User: The target is a bacterial Cro/Cl family transcriptional regulator.

Target sequence: MTPEQALEKAILLAGGTSALSRCLGISSQAISQWSVVPAVRVNAVVKATGGKVKANQLRPDVFGAHSAA

Starting nanobody: EVQLVESGGGLVQPGGSLRLSCAASGFTGRIIETYWVRQAPGKGLEWVATIDESNGNIYYVDSVKGRFTISRDNAKKSLYLQMNSLRAEDTAVYYCARLDRVYDSSSGRPISSFYRGQGTLVTVSS

A model of the two together, with the target as the first chain:
Amino acid sequence: MTPEQALEKAILLAGGTSALSRCLGISSQAISQWSVVPAVRVNAVVKATGGKVKANQLRPDVFGAHSAA
Amino acid sequence: EVQLVESGGGLVQPGGSLRLSCAASGFTGRIIETYWVRQAPGKGLEWVATIDESNGNIYYVDSVKGRFTISRDNAKKSLYLQMNSLRAEDTAVYYCARLDRVYDSSSGRPISSFYRGQGTLVTVSS
């Protein structure tokens, strides 16, 4: 699953762009412009999906596995 | 070819300071974020600081707020991390990273490309 697909899944699981925007406290227009979740927003998005989409799926470059790169 | 090259790491005592530099070259995509991540020995990656290129806003992980400063120089295509009041828990390999939007030539769709340098080691020890 690509980071772009993880964002699409997170939007669906949160109940749509408007629902996600309320969870994050930002505009739905801002979310609509994302290609991937911004690093600063990843933890809030994970919470909005009830943990069904993981931080390392949304931004594997930031929240990778426990092993060294 | 694209490159991110970190420098400025080293051994420093607790309370000390270091300034990390990152030189970027060869990039042709539209920059979305430029950021630092770190990896302590035996641990996973931890996000440290980001410049959001869409609005110029700067964000830090709470553990470094007030101690670390991210900055960039667009003319030199460089990213910096000023680290003050260093602690033993800041010991890690620090990676300069960027997220670009590029267009897939076969589909024409925008995709995200992630880039990370080789890292520079910061050791904070008495």
């Amino acid at each position: 699953m690509t980071p772009e697909q993880a964002l699409e899944k997170a939007i669906l699981l949160a109940g749509g762009t408007s629902a996600l925007s309320r969870c994050l406290g930002i505009s739905s227009q801002a979310i609509s412009q994302w290609s991937v979740v911004p690093a600063v927003r990843v933890n809030a998005v994970v919470k909005a999906t009830g943990g069904k989409v993981k931080a390392n799926q949304l931004r594997p470059d930031v929240f990778g596995a426990h092993s060294a790169a | 070819e694209v490159q991110l090259v970190e420098s400025g790491g080293g051994l420093v005592q607790p309370g000390g300071s270091l300034r990390l530099s990152c030189a970027a070259s060869g990039f042709t995509g539209r920059i979305i974020e430029t950021y630092w991540v770190r990896q302590a020995p035996g641990k996973g990656l931890e996000w440290v600081a980001t410049i959001d290129e869409s609005n110029g806003n700067i964000y830090y992980v709470d553990s470094v707020k007030g101690r670390f400063t991210i900055s960039r120089d667009n003319a030199k295509k460089s990213l910096y991390l000023q680290m003050n009041s260093l602690r033993a828990e800041d010991t890690a390999v620090y990676y300069c990273a960027r997220l670009d939007r590029v267009y897939d030539s076969s589909s024409g769709r925008p995709i995200s490309s992630f880039y990370r340098g080789q890292g520079t080691l910061v050791t904070v020890s008495s």

Reply: All structures and binding outcomes here are computer predictions, not measurements.

User: Numbering each chain sequentially, what does Y35→G in the binder's CDR1 do?

Reply: It ranks worse than the starting design, which stays the reference. Glycine removes the aromatic side chain and frees the backbone, but neither design docks reliably, so contacts cannot explain the drop.

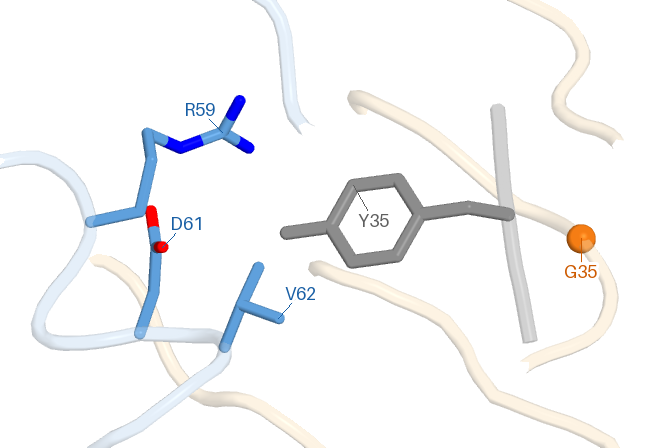
Y35→G near target R59, D61 and V62, with the old side chain gray, the new one orange and target residues blue. These views use one predicted model apiece and draw its polar contacts as dashes; the discussion ignores those that don't recur across predictions.

User: What about I111→R in CDR3?

Reply: The ranking is about the same. A positive charge replaces a hydrophobic side chain but finds no consistent partner on the target. I111 stays.

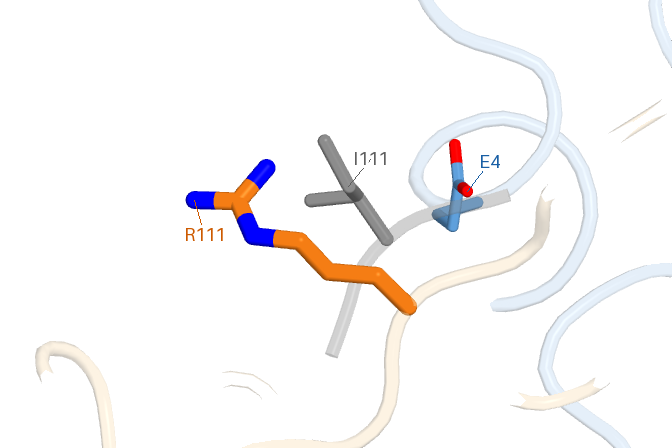
I111→R with target E4.

User: And E33→D + S112→G, in CDR1 and CDR3?

Reply: The pair ranks worse and is dropped. It shortens an acid and removes a hydroxyl, but with no dependable pose and both changes made together, neither can take the blame.

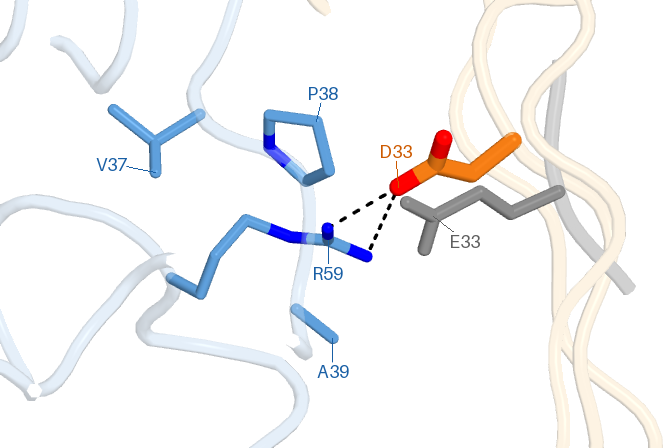
E33→D with target V37, P38, A39 and R59.

User: How does Y35→F + S112→G fare?

Reply: This trial ranks worse too. Each position loses a hydroxyl, and the docking remains uncertain. S112→G appears in both pairs but never alone, so its own effect is unknown.

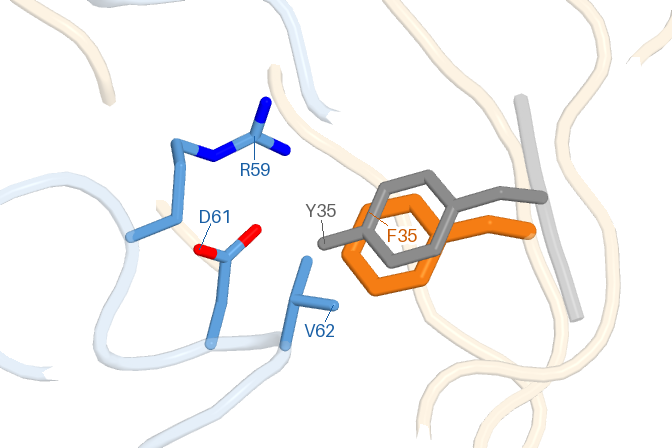
Y35→F with target R59, D61 and V62.

User: What happens with I31→T in CDR1?

Reply: It ranks roughly level with the reference and is not kept. The smaller, more polar threonine makes no lasting contact with the target.

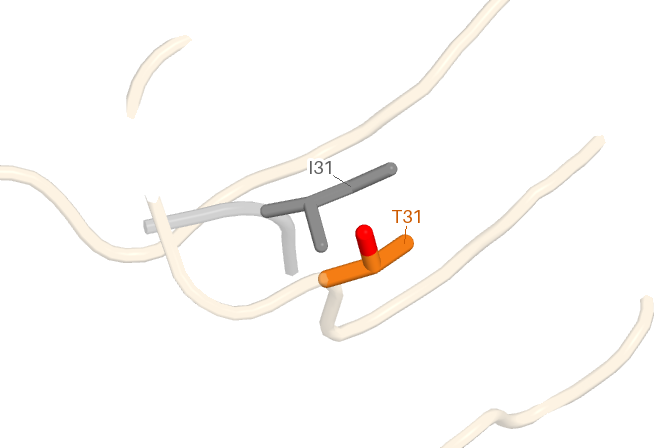
I31→T, with no target residue close enough to draw.

User: And F114→Y in CDR3?

Reply: Again the ranking hardly moves. The ring gains a hydroxyl, but the binder still has no well-defined placement, and F114 stays.

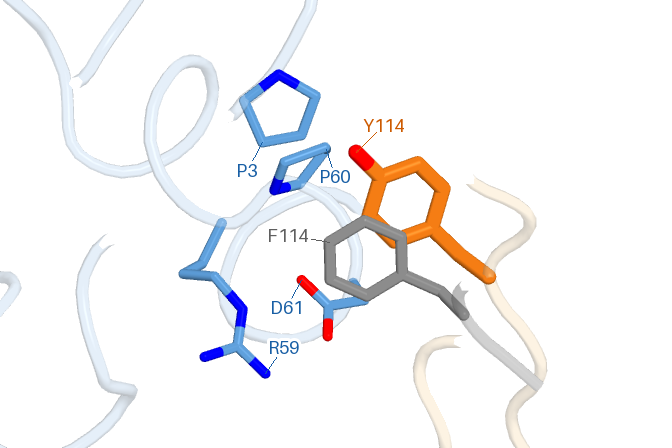
F114→Y with target P3, R59, P60 and D61.

User: What does L99→Q do in the same loop?

Reply: The two designs rank about alike, so leucine remains. Trading it for a polar amide leaves the pose unresolved, with no contacts to compare.

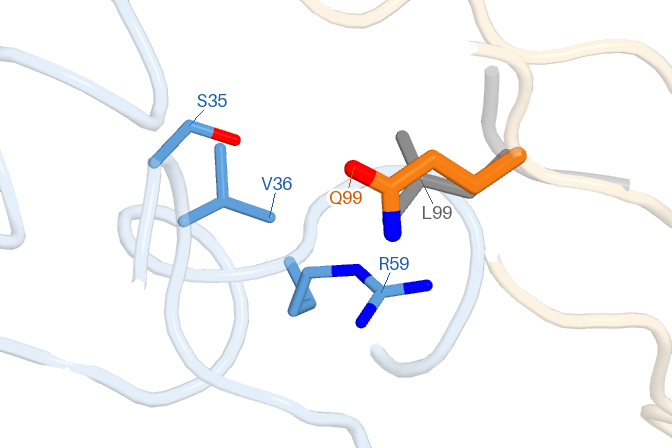
L99→Q with target S35, V36 and R59.

User: How about Y35→R?

Reply: Arginine ranks worse. A long, positively charged side chain replaces the ring, but the modelled placement is too doubtful to show why that hurts.

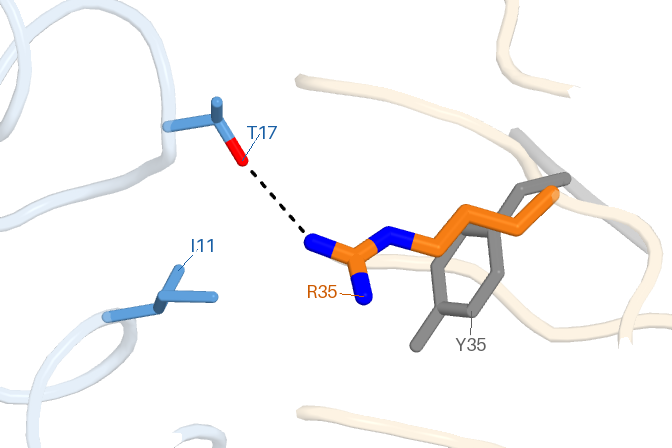
Y35→R with target I11 and T17, the old binder overlaid on the new pose.

User: And E33→P?

Reply: It ranks worse, leaving the starting design as the reference. Proline removes a negative charge and constrains the CDR1 backbone. Either could matter, and there is no trustworthy pose to decide between them.

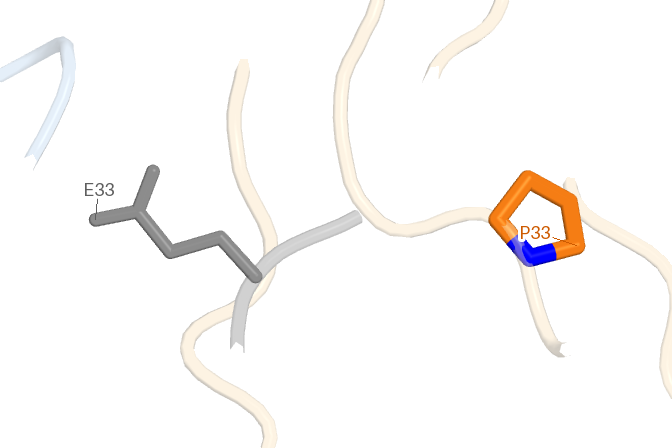
E33→P, the old binder overlaid on the new pose, with no target residue close enough to draw.

User: What comes of Y35→S?

Reply: Serine ranks better, and this design becomes the reference. The binder now has a defined pose, in which its S35 only grazes target A39 and V62.

Such light contact suggests that the gain comes from making room for the target. Size cannot be the whole story, because glycine ranks worse than tyrosine. Serine may offer a useful compromise, shedding the bulk of tyrosine, phenylalanine or arginine while keeping a polar group and avoiding glycine's flexibility.

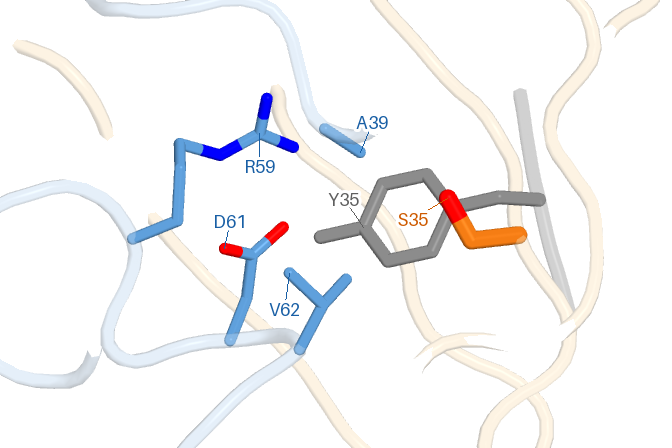
Y35→S with target A39, R59, D61 and V62.

User: With that serine in place, what does L99→E do?

Reply: It ranks far worse. In the reference, binder L99 lightly touches target V36, R59 and D61, and with glutamate the reliable pose is lost. Although target R59 might seem a partner for an acid, a negative charge beside target D61 and the nonpolar V36 probably costs more than it gains.

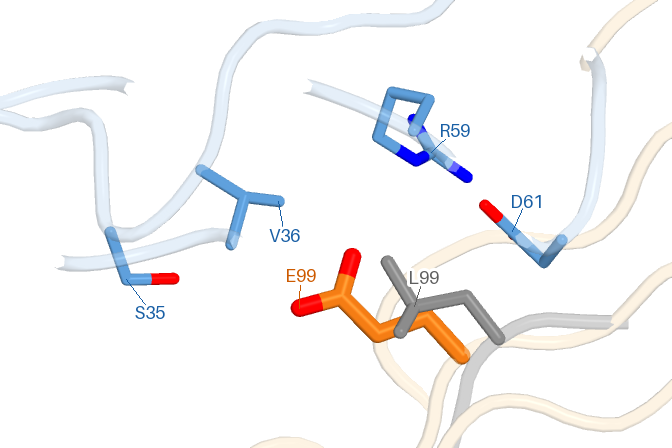
L99→E with target S35, V36, R59 and D61.

User: What about Y59→W in the binder's CDR2?

Reply: The ranking is essentially unchanged, and tyrosine stays. Both aromatic side chains rest against target V40, so the larger ring appears to do the same job in this design.

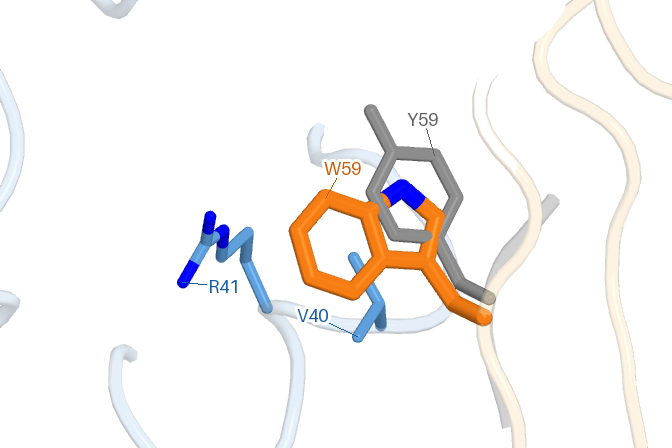
Y59→W with target V40 and R41.

User: How does E33→P fare on the current reference?

Reply: This time it ranks far worse. Binder E33 forms a salt bridge with target R59 in the reference. Proline cannot supply that charge pairing and may also distort the loop, and the variant has no convincing pose.

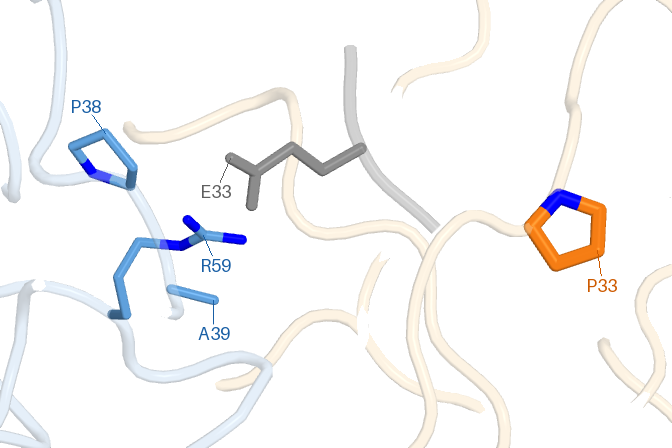
E33→P with target P38, A39 and R59, the variant overlaid on the earlier design's pose.

User: And E33→R?

Reply: Reversing the charge also ranks far worse, so E33 stays. The acid that pairs with target R59 becomes a likely source of repulsion, and the docking turns uncertain. Together with proline, this points to the salt bridge as an anchor. The earlier aspartate pair hints that reach matters too, though it involves a second substitution and a different reference.

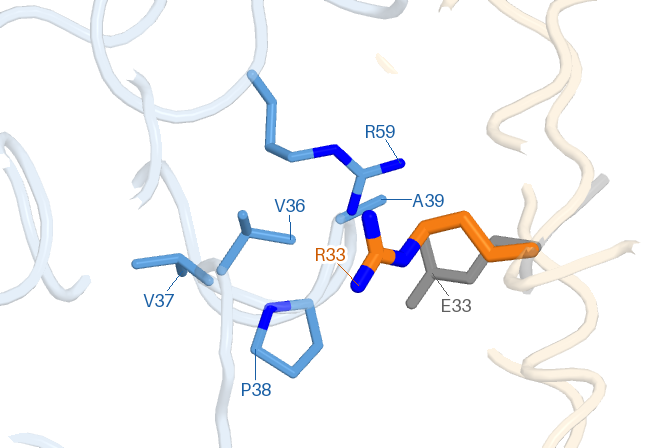
E33→R with target V36, A39 and R59, the variant overlaid on the earlier design's pose.

User: What does S112→V + F114→P do in CDR3?

Reply: The pair ranks far better and is carried forward as the reference. Binder S112 hydrogen-bonds to target E4, whereas V112 lies against both E4 and V36 of the target. Binder F114 covers target P3, P60 and D61, and the compact P114 keeps P60 and D61 while giving up P3.

New packing appears elsewhere too: binder E33 against target R59, binder Y95 against target H66, and binder L99 against target V36. Plausibly, valine extends a hydrophobic patch while proline stiffens the loop and lets it sit closer. Neither substitution is tried alone, so the credit belongs to the pair.

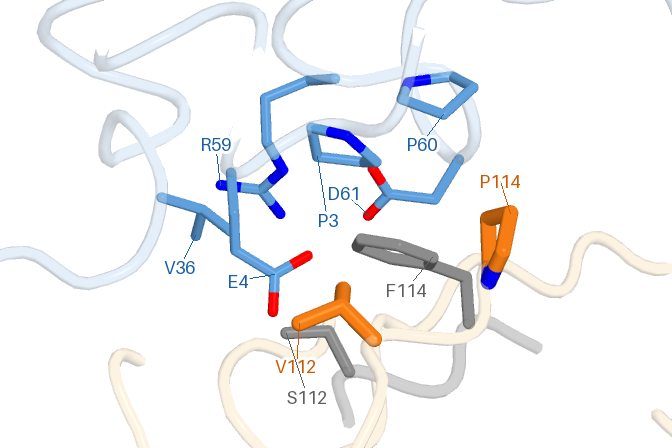
S112→V + F114→P with target P3, E4, V36, P60 and D61.

User: What does Y59→W do on this reference?

Reply: Here it ranks better, and tryptophan is kept. Like tyrosine, it leans on target V40. Meanwhile binder Y95 loses its packing with target H66, and binder R116 loses hydrogen bonds to the backbone of target P60 and A65.

These contacts do not readily explain the gain. Since the same substitution is neutral earlier, the broader ring may fit better only once CDR3 has changed. An edit's value can depend on the design that receives it.

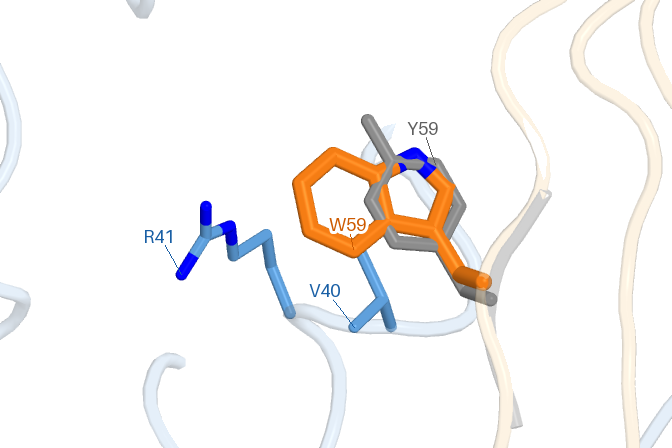
Y59→W with target V40 and R41.

User: Which design is best overall?

Reply: The one carrying Y35→S + Y59→W + S112→V + F114→P. It ranks far better than the start and has a confidently predicted interface.

Final sequence: EVQLVESGGGLVQPGGSLRLSCAASGFTGRIIETSWVRQAPGKGLEWVATIDESNGNIWYVDSVKGRFTISRDNAKKSLYLQMNSLRAEDTAVYYCARLDRVYDSSSGRPIVSPYRGQGTLVTVSS

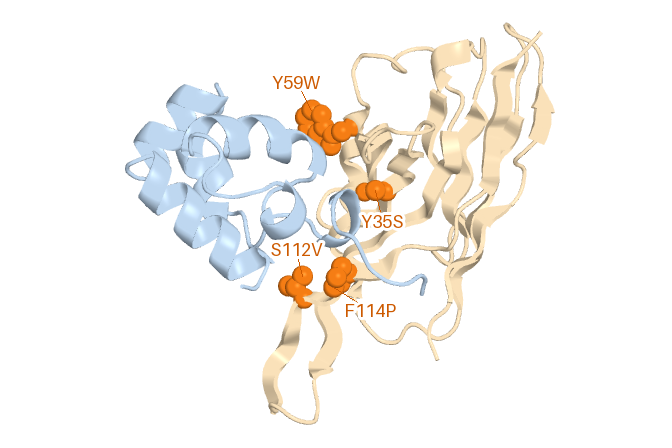
The final complex, with the target pale blue, the binder pale orange and side chains that differ from the start as orange spheres.

User: What does this target want from a binder?

Reply: The predictions favor charge pairs set among nonpolar contacts. The clearest is glutamate at binder position 33, which pairs with target R59 and hydrogen-bonds to the backbone of target A39. Nearby, binder position 35 does best with a small, polar serine.

In CDR3, they favor an uncharged residue such as L99 against target V36, R59 and D61. They also favor V112 and P114 together, the valine on target E4 and V36 and the proline on target P60 and D61. Binder position 59 suits an aromatic ring over target V40, preferably tryptophan once that pair is present.

Other modelled contacts are untested by substitution. Binder V37, L45 and W47 form a hydrophobic surface for target A39, V40, V62 and F63, while binder A97 and Y115 meet target D61 and A69, respectively. Binder R101 makes a salt bridge to target E4 and a hydrogen bond to target S35, and binder R116 hydrogen-bonds to the target backbone at D61, G64 and A69.

On the binder, the predictions argue against proline or arginine at 33, glycine or arginine at 35, and a negative charge at 99.